Nanobody design against a mannose-1-phosphate guanyltransferase C-terminal domain

A loop tryptophan was the most distinctive residue of the site, which lay on a Pentapetalae mannose-1-phosphate guanyltransferase C-terminal domain-containing protein. The binder was a nanobody (VHH). All structures here were computer models, and all outcomes were predicted from them rather than measured.

Target sequence: MVLPGFWMDIVDESAKIGEGCLIGPHVAIGSGCIVESGVRLSRCTLMRGVHVKKHACISTSIIGWHSTVGQWARVENMTILGKDVHVRDEIYSNGGVVLPHKEIKSNILNSEIVM

Starting nanobody: QVQLVESGGGLVQAGDSLRLSCAASGRTDGIAAMAWFRQAPGKEREFVAAIWWRTGDTYYADSVRGRFTISKDNAKNTVNLRMNSLKSEDTAIYYCAAIEISSGFLDDDGDLSIYWGQGTQVTVSS

The predicted pose of the binder on its target:
Amino acid sequence: MVLPGFWMDIVDESAKIGEGCLIGPHVAIGSGCIVESGVRLSRCTLMRGVHVKKHACISTSIIGWHSTVGQWARVENMTILGKDVHVRDEIYSNGGVVLPHKEIKSNILNSEIVM
Amino acid sequence: QVQLVESGGGLVQAGDSLRLSCAASGRTDGIAAMAWFRQAPGKEREFVAAIWWRTGDTYYADSVRGRFTISKDNAKNTVNLRMNSLKSEDTAIYYCAAIEISSGFLDDDGDLSIYWGQGTQVTVSS
């Protein structure tokens, strides 16, 4: 399922993309984002100021403004992260909806809303 | 601002079915998902079910999977929860929630908000 029309394949010129990343299809990356080496992105949107750490995998998800996704984390299946959300290293999120200003320390296995 | 009104709660017997409805009004064009939560006496509010508005994908807590069905009516901005095979453990206040993304633009300073209804009581007697 494709996201709304704001989710086109757009990478802002200010975004810093590390070596060995796989980006696409249908990826949007906002200004000031940092995507570290070895990251895989598909069908996802990174809002302004998002930081994706090494080897993370993000698919079919929205990563809210100024959020971080830890090393080797997997964020997929319509996960929606609010503003300033920090996903720890090696966390798996399957469809989680996370309110702003949260740290995700445990896997979200079954498409839940974290308040 | 989004307003949510739940309906359909009541007193039923174990094994019965019940259907809850939640109507959204106000500024609804930013709704990304709608969900049901519940809160039993002395417990924290817990997730029950969610539906993504654009895709129709559904998700359920393990405790209700196979018994409850969430669905939506796009024309009415309404989400429904059909609850079958009710148990006394399902007794709770059921809350509707709407997850809104305040801006769809990458570079706007937006946020994700959650709006809550007032709740509707479901009581399952043995």

Numbering ran sequentially along each chain, without an antibody scheme. Each candidate was made from the best design so far, called the reference, and compared with it.

Candidate 1. The starting nanobody had no reliable pose, and so no contacts to assign, when alanine 33 in CDR1 was changed to arginine. The candidate was predicted to bind better and became the reference. Arg33 hydrogen-bonded to the backbone of target Met78 and lay against Met78 and Ile80. Its long stem and polar tip probably suited this mix of hydrophobic side chains and accessible backbone.

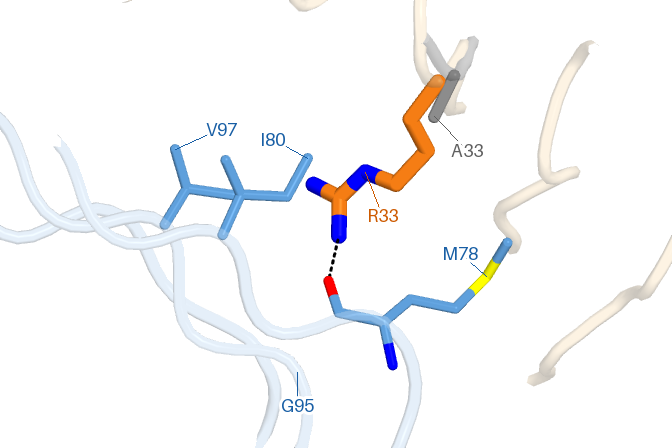
Alanine 33 to arginine near target Met78 and Ile80, with the old binder overlaid on the new pose, the old side chain gray, the new one orange and target residues blue. In every panel, a dashed line is a polar contact in that particular model; the text follows the consensus of the predictions, so the two can differ.

Candidate 2. Two CDR3 substitutions came together, serine 103 to proline and glycine 110 to tyrosine. Ser103 had rested on target Trp65, while Gly110 had grazed Trp65 and Lys83. The pair ranked far worse and was dropped. The model no longer settled on a reliable pose. Altered loop shape or crowding by the tyrosine could have been responsible, but the two effects were not separated.

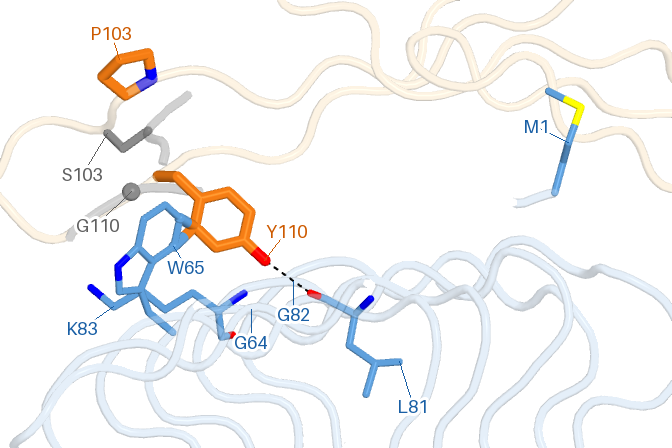
Serine 103 to proline and glycine 110 to tyrosine, with target Trp65, Gly82 and Lys83.

Candidate 3. Tyrosine 59 to leucine replaced a CDR2 residue that had packed against target Asn77 and Met78 and hydrogen-bonded to Asn94. Predicted to be advantageous, it was carried forward. Leu59 kept the packing without the hydrogen bond, and binder Asp108 lost its salt bridge to target Arg48. The contacts did not explain the gain, though leucine may have fitted better beside the methionine.

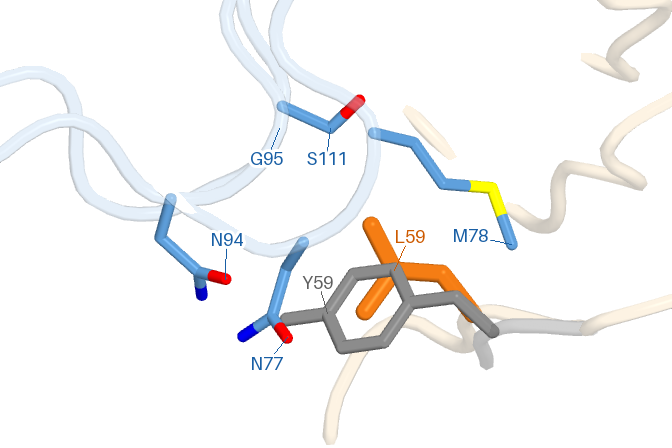
Tyrosine 59 to leucine, with target Asn77, Met78 and Asn94.

Candidate 4. Isoleucine 114 to alanine shortened a CDR3 side chain that had lain against target Leu99 and Ile113. This candidate was predicted to bind more weakly and was set aside. Ala114 only brushed Leu99, and binder Arg33 and Leu59 lost a hydrogen bond and packing, respectively, at target Met78. New contacts elsewhere apparently could not replace isoleucine's fit to the hydrophobic patch.

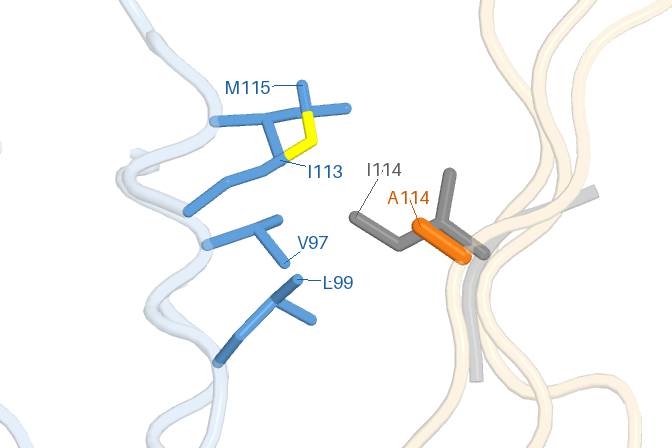
Isoleucine 114 to alanine, with target Val97, Leu99 and Ile113.

Candidate 5. Aspartate 109 to valine removed a CDR3 charge that had formed a salt bridge with target Lys83, along with a hydrogen bond and packing at His66. The substitution was predicted to be tolerated, without a gain, and the reference stayed. Val109 leaned on target Trp65 instead, and binder Leu112 gained contact with target Val97. Hydrophobic packing may have offset the lost polar interactions.

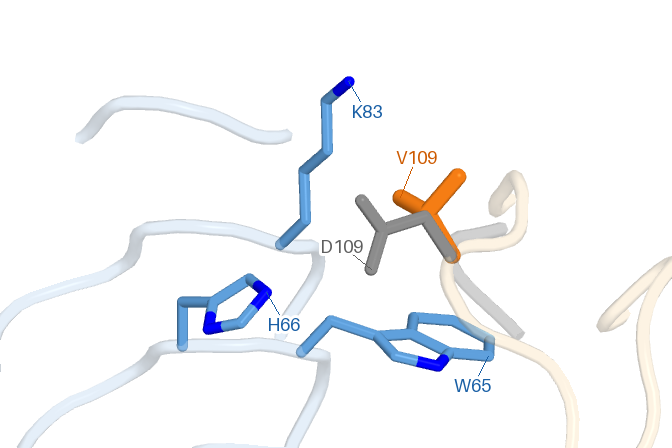
Aspartate 109 to valine, with target Trp65, His66 and Lys83.

Candidate 6. Isoleucine 114 to methionine revisited the binder residue that met target Leu99 and Ile113. It ranked worse and was not kept. Met114 held on to Ile113 but touched Val97 in place of Leu99. Taken with the alanine result, this suggested that isoleucine's branched shape mattered beyond its hydrophobicity.

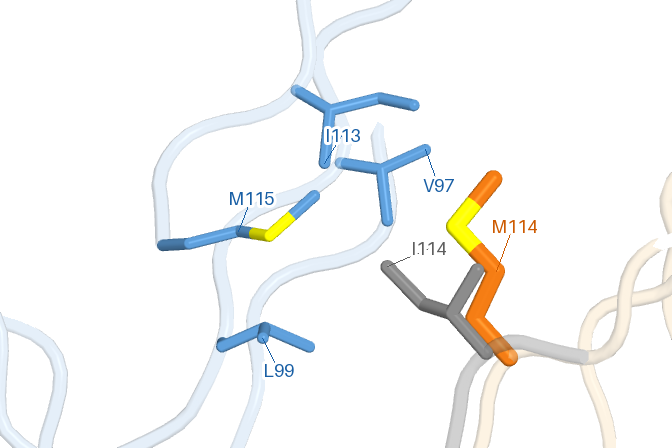
Isoleucine 114 to methionine, with target Val97, Leu99 and Ile113.

Candidate 7. Arginine 33 to alanine restored the original CDR1 residue. In the reference, Arg33 had hydrogen-bonded to target Ser111 and the backbones of Met78 and Gly95, and packed against Met78 and Ile80. The reversal was predicted to be harmful, so arginine stayed. Ala33 made no lasting contact, presumably being too short to reach, which supported an anchoring role for arginine.

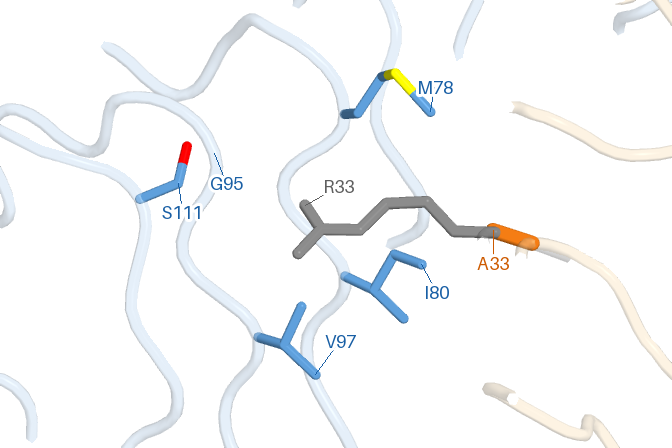
Arginine 33 to alanine, with target Met78, Ile80, Gly95 and Ser111.

Candidate 8. Arginine 33 to valine was paired with isoleucine 99 to methionine in CDR3. Arg33 had supplied the contacts just described, and Ile99 had sat against target Ile80 and Val97. Predicted to bind far worse, the candidate was discarded. Val33 touched only Ile80, Met99 met Val97 and Ile113, and binder Leu59 came off target Met78. Losing arginine's hydrogen bonds probably contributed, but the share of each substitution was unknown.

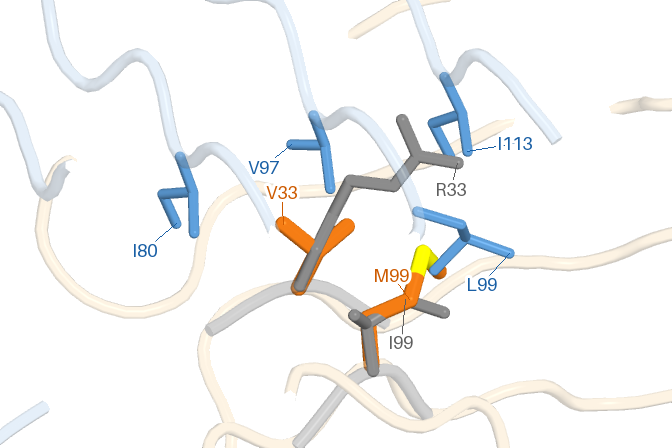
Arginine 33 to valine and isoleucine 99 to methionine, with target Ile80, Val97 and Ile113 and the old binder overlaid on the new pose.

Candidate 9. Alanine 32 to glycine removed a CDR1 methyl group that had lightly touched target Leu3, Ile62 and Ile80. This was predicted to be very damaging and was rejected. Gly32 had no steady contact with the target. So small a loss hardly explained the drop, and glycine may instead have loosened the backbone next to binder Arg33.

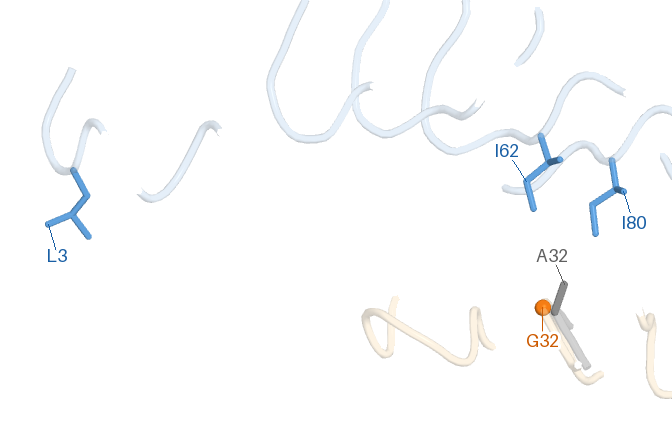
Alanine 32 to glycine, with target Leu3, Ile62 and Ile80.

Candidate 10. Leucine 112 to proline changed a CDR3 residue that had packed against target Ile80 and Gly82. The model predicted weaker binding, and leucine was retained. Pro112 kept Gly82 and met Pro100 but lost Ile80. Its short ring probably could not cover that hydrophobic side chain, and may also have constrained the loop.

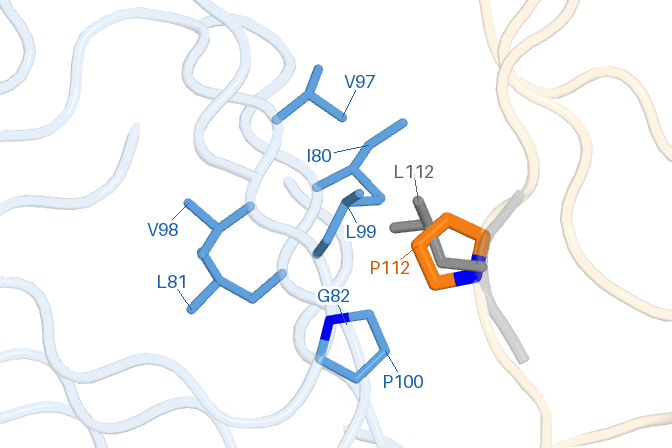
Leucine 112 to proline, with target Ile80, Gly82 and Pro100.

Candidate 11. Glycine 104 to phenylalanine put a ring at a CDR3 position that had only skimmed target Trp65. The candidate was predicted to bind more tightly and became the reference. Phe104 settled against target Met47, while binder Phe105 reached target Met1 and binder Leu106 formed a backbone hydrogen bond with target Ser31. Aromatic rings pack well on methionine, but the gain may also have come from these neighboring contacts.

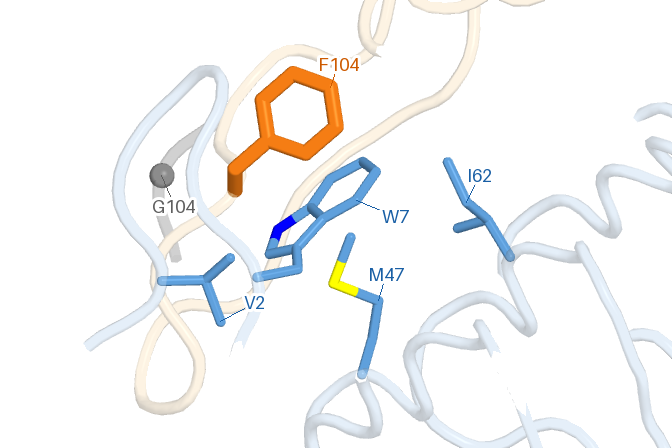
Glycine 104 to phenylalanine, with target Trp7, Met47 and Ile62 and the old binder overlaid on the new pose.

Candidate 12. Isoleucine 101 to valine trimmed a CDR3 side chain that had rested on target Trp65. The substitution was predicted to be harmless but no improvement, and was not adopted. Val101 still lay against the tryptophan, so either branched hydrophobic residue seemed sufficient.

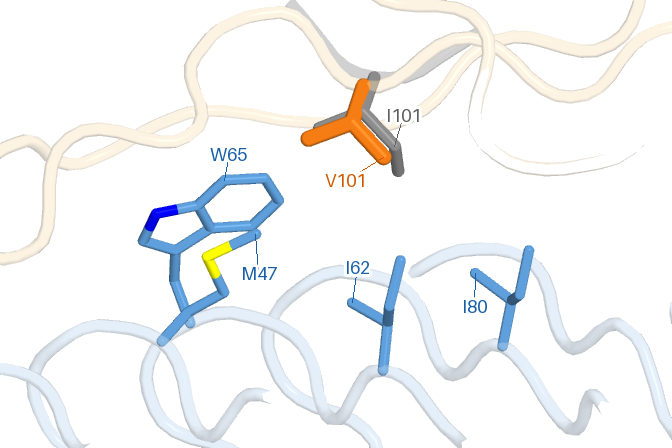
Isoleucine 101 to valine, with target Met47, Ile62 and Trp65.

Candidate 13. Leucine 106 to lysine was combined with glycine 110 to leucine, both in CDR3. Leu106 had packed against target Ala28 and Gly30 and bonded backbone to backbone with Ser31, while Gly110 had grazed Trp65 and Lys83. The candidate ranked far worse and was dropped. Lys106 made no stable contact, and although Leu110 met target Trp65 and Gly82, binder Arg33 and Ile101 lost their packing on target Ile80 and Trp65, respectively. As in candidate 2, bulk at position 110 may have displaced the loop, but the lysine could also have been responsible.

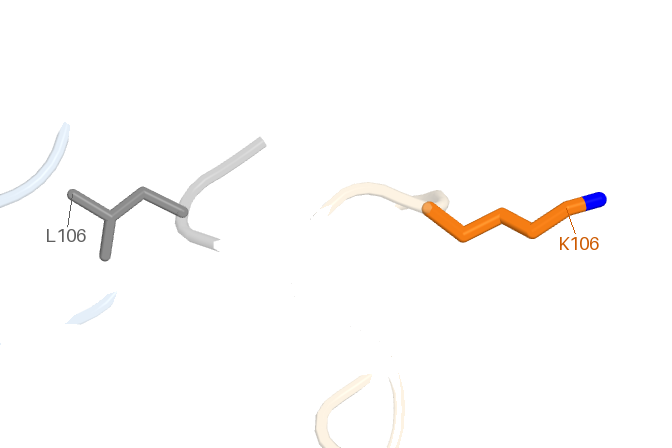
Leucine 106 to lysine, with the old binder overlaid on the new pose and no target residue near enough to draw.

Candidate 14. Leucine 59 to valine shortened the CDR2 residue lying against target Asn77 and Met78. It was predicted to bind worse, and leucine stayed. Val59 touched the same residues, but binder Arg33 lost its hydrogen bond to target Ser111. Leucine, between valine and tyrosine in size, may have set the best spacing here.

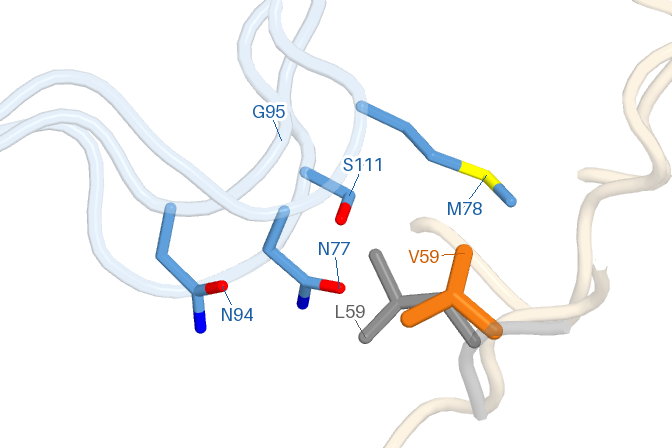
Leucine 59 to valine, with target Asn77, Met78 and Ser111.

Candidate 15. Phenylalanine 104 to serine and leucine 106 to asparagine made CDR3 more polar. Phe104 had covered target Met47, and Leu106 had contacted Ala28, Gly30 and Ser31. The pair ranked about the same, leaving the reference in place. Ser104 merely brushed Met1, Met47 and Trp65, while Asn106 hydrogen-bonded to target Asp12 and Ser31 and, through its backbone, to Arg48. These bonds may have compensated for the lost packing.

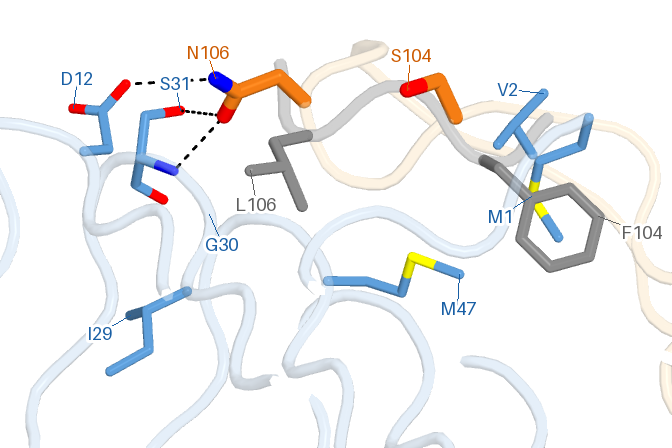
Phenylalanine 104 to serine and leucine 106 to asparagine, with target Asp12, Ser31 and Met47.

Candidate 16. Serine 103 to proline was paired with phenylalanine 105 to tyrosine in CDR3. Ser103 had lightly touched target Met47 and Trp65, and Phe105 had rested on Met1. The pair was predicted to be helpful and was kept. Pro103 only grazed Trp65, and Tyr105 had no steady contact. Elsewhere, binder Trp52, Ile101 and Asp109 gained packing on target Thr60, Ile62 and Trp65, respectively, as backbone hydrogen bonds to target Ser31 and Trp65 disappeared. The benefit probably came through loop shape, and neither substitution could be credited alone. Proline's acceptability here cast more suspicion on Tyr110 in candidate 2.

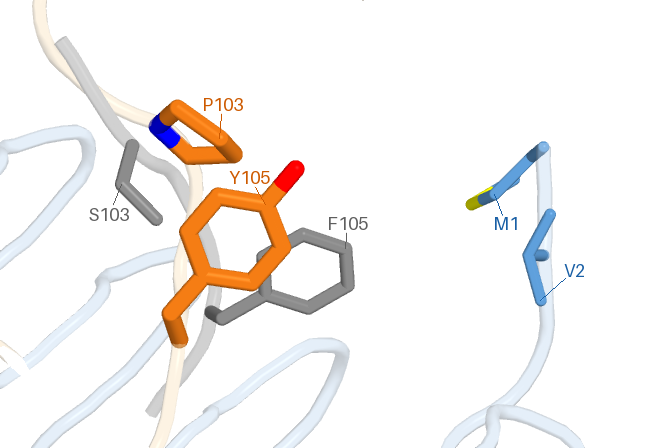
Serine 103 to proline and phenylalanine 105 to tyrosine, with target Met1 and Val2.

Candidate 16 was the best overall, carrying Arg33, Leu59, Pro103, Phe104 and Tyr105. It ranked far better than the start, and its interface was modeled with confidence.

Final nanobody: QVQLVESGGGLVQAGDSLRLSCAASGRTDGIARMAWFRQAPGKEREFVAAIWWRTGDTLYADSVRGRFTISKDNAKNTVNLRMNSLKSEDTAIYYCAAIEISPFYLDDDGDLSIYWGQGTQVTVSS

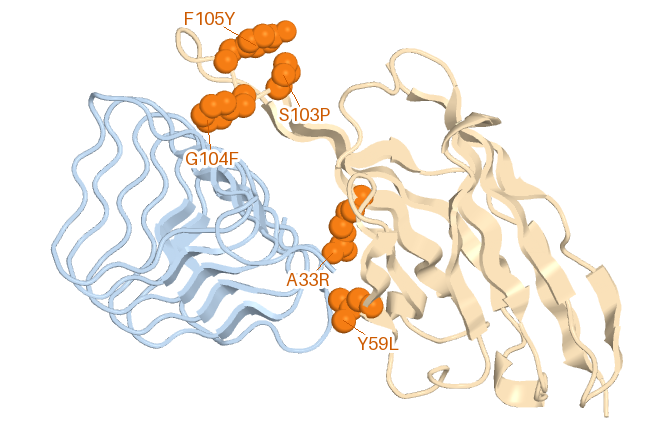
The final complex, with the target pale blue, the binder pale orange and side chains differing from the start as orange spheres.

The predictions favored broad hydrophobic coverage of this target, anchored by a long hydrogen-bond donor. Binder Arg33 filled that role, reaching target Ser111 and the Met78 and Gly95 backbones while lying on Ile80. Around it, the preferred binder residues were leucine at 59 against Met78, leucine at 112 against Ile80, and isoleucine at 114 against Leu99 and Ile113. Binder Trp52 and Ile99 also covered target Ile80, and framework Phe37 and Trp116 met target Ile113, though none was tested alone.

Near target Trp65 and Met47, the models allowed more choice. Binder position 101 accepted isoleucine or valine, and 104 favored phenylalanine over glycine, although serine there with asparagine at 106 did about as well. Binder Asp109 paired with target Arg48 and Lys83 in the final model, yet valine had been tolerated in an earlier reference. The predictions argued against small residues at binder position 33, glycine at 32, valine or tyrosine at 59, proline at 112, and alanine or methionine at 114. Bulky replacements for binder Gly110 also looked risky, though they were only tried alongside other substitutions.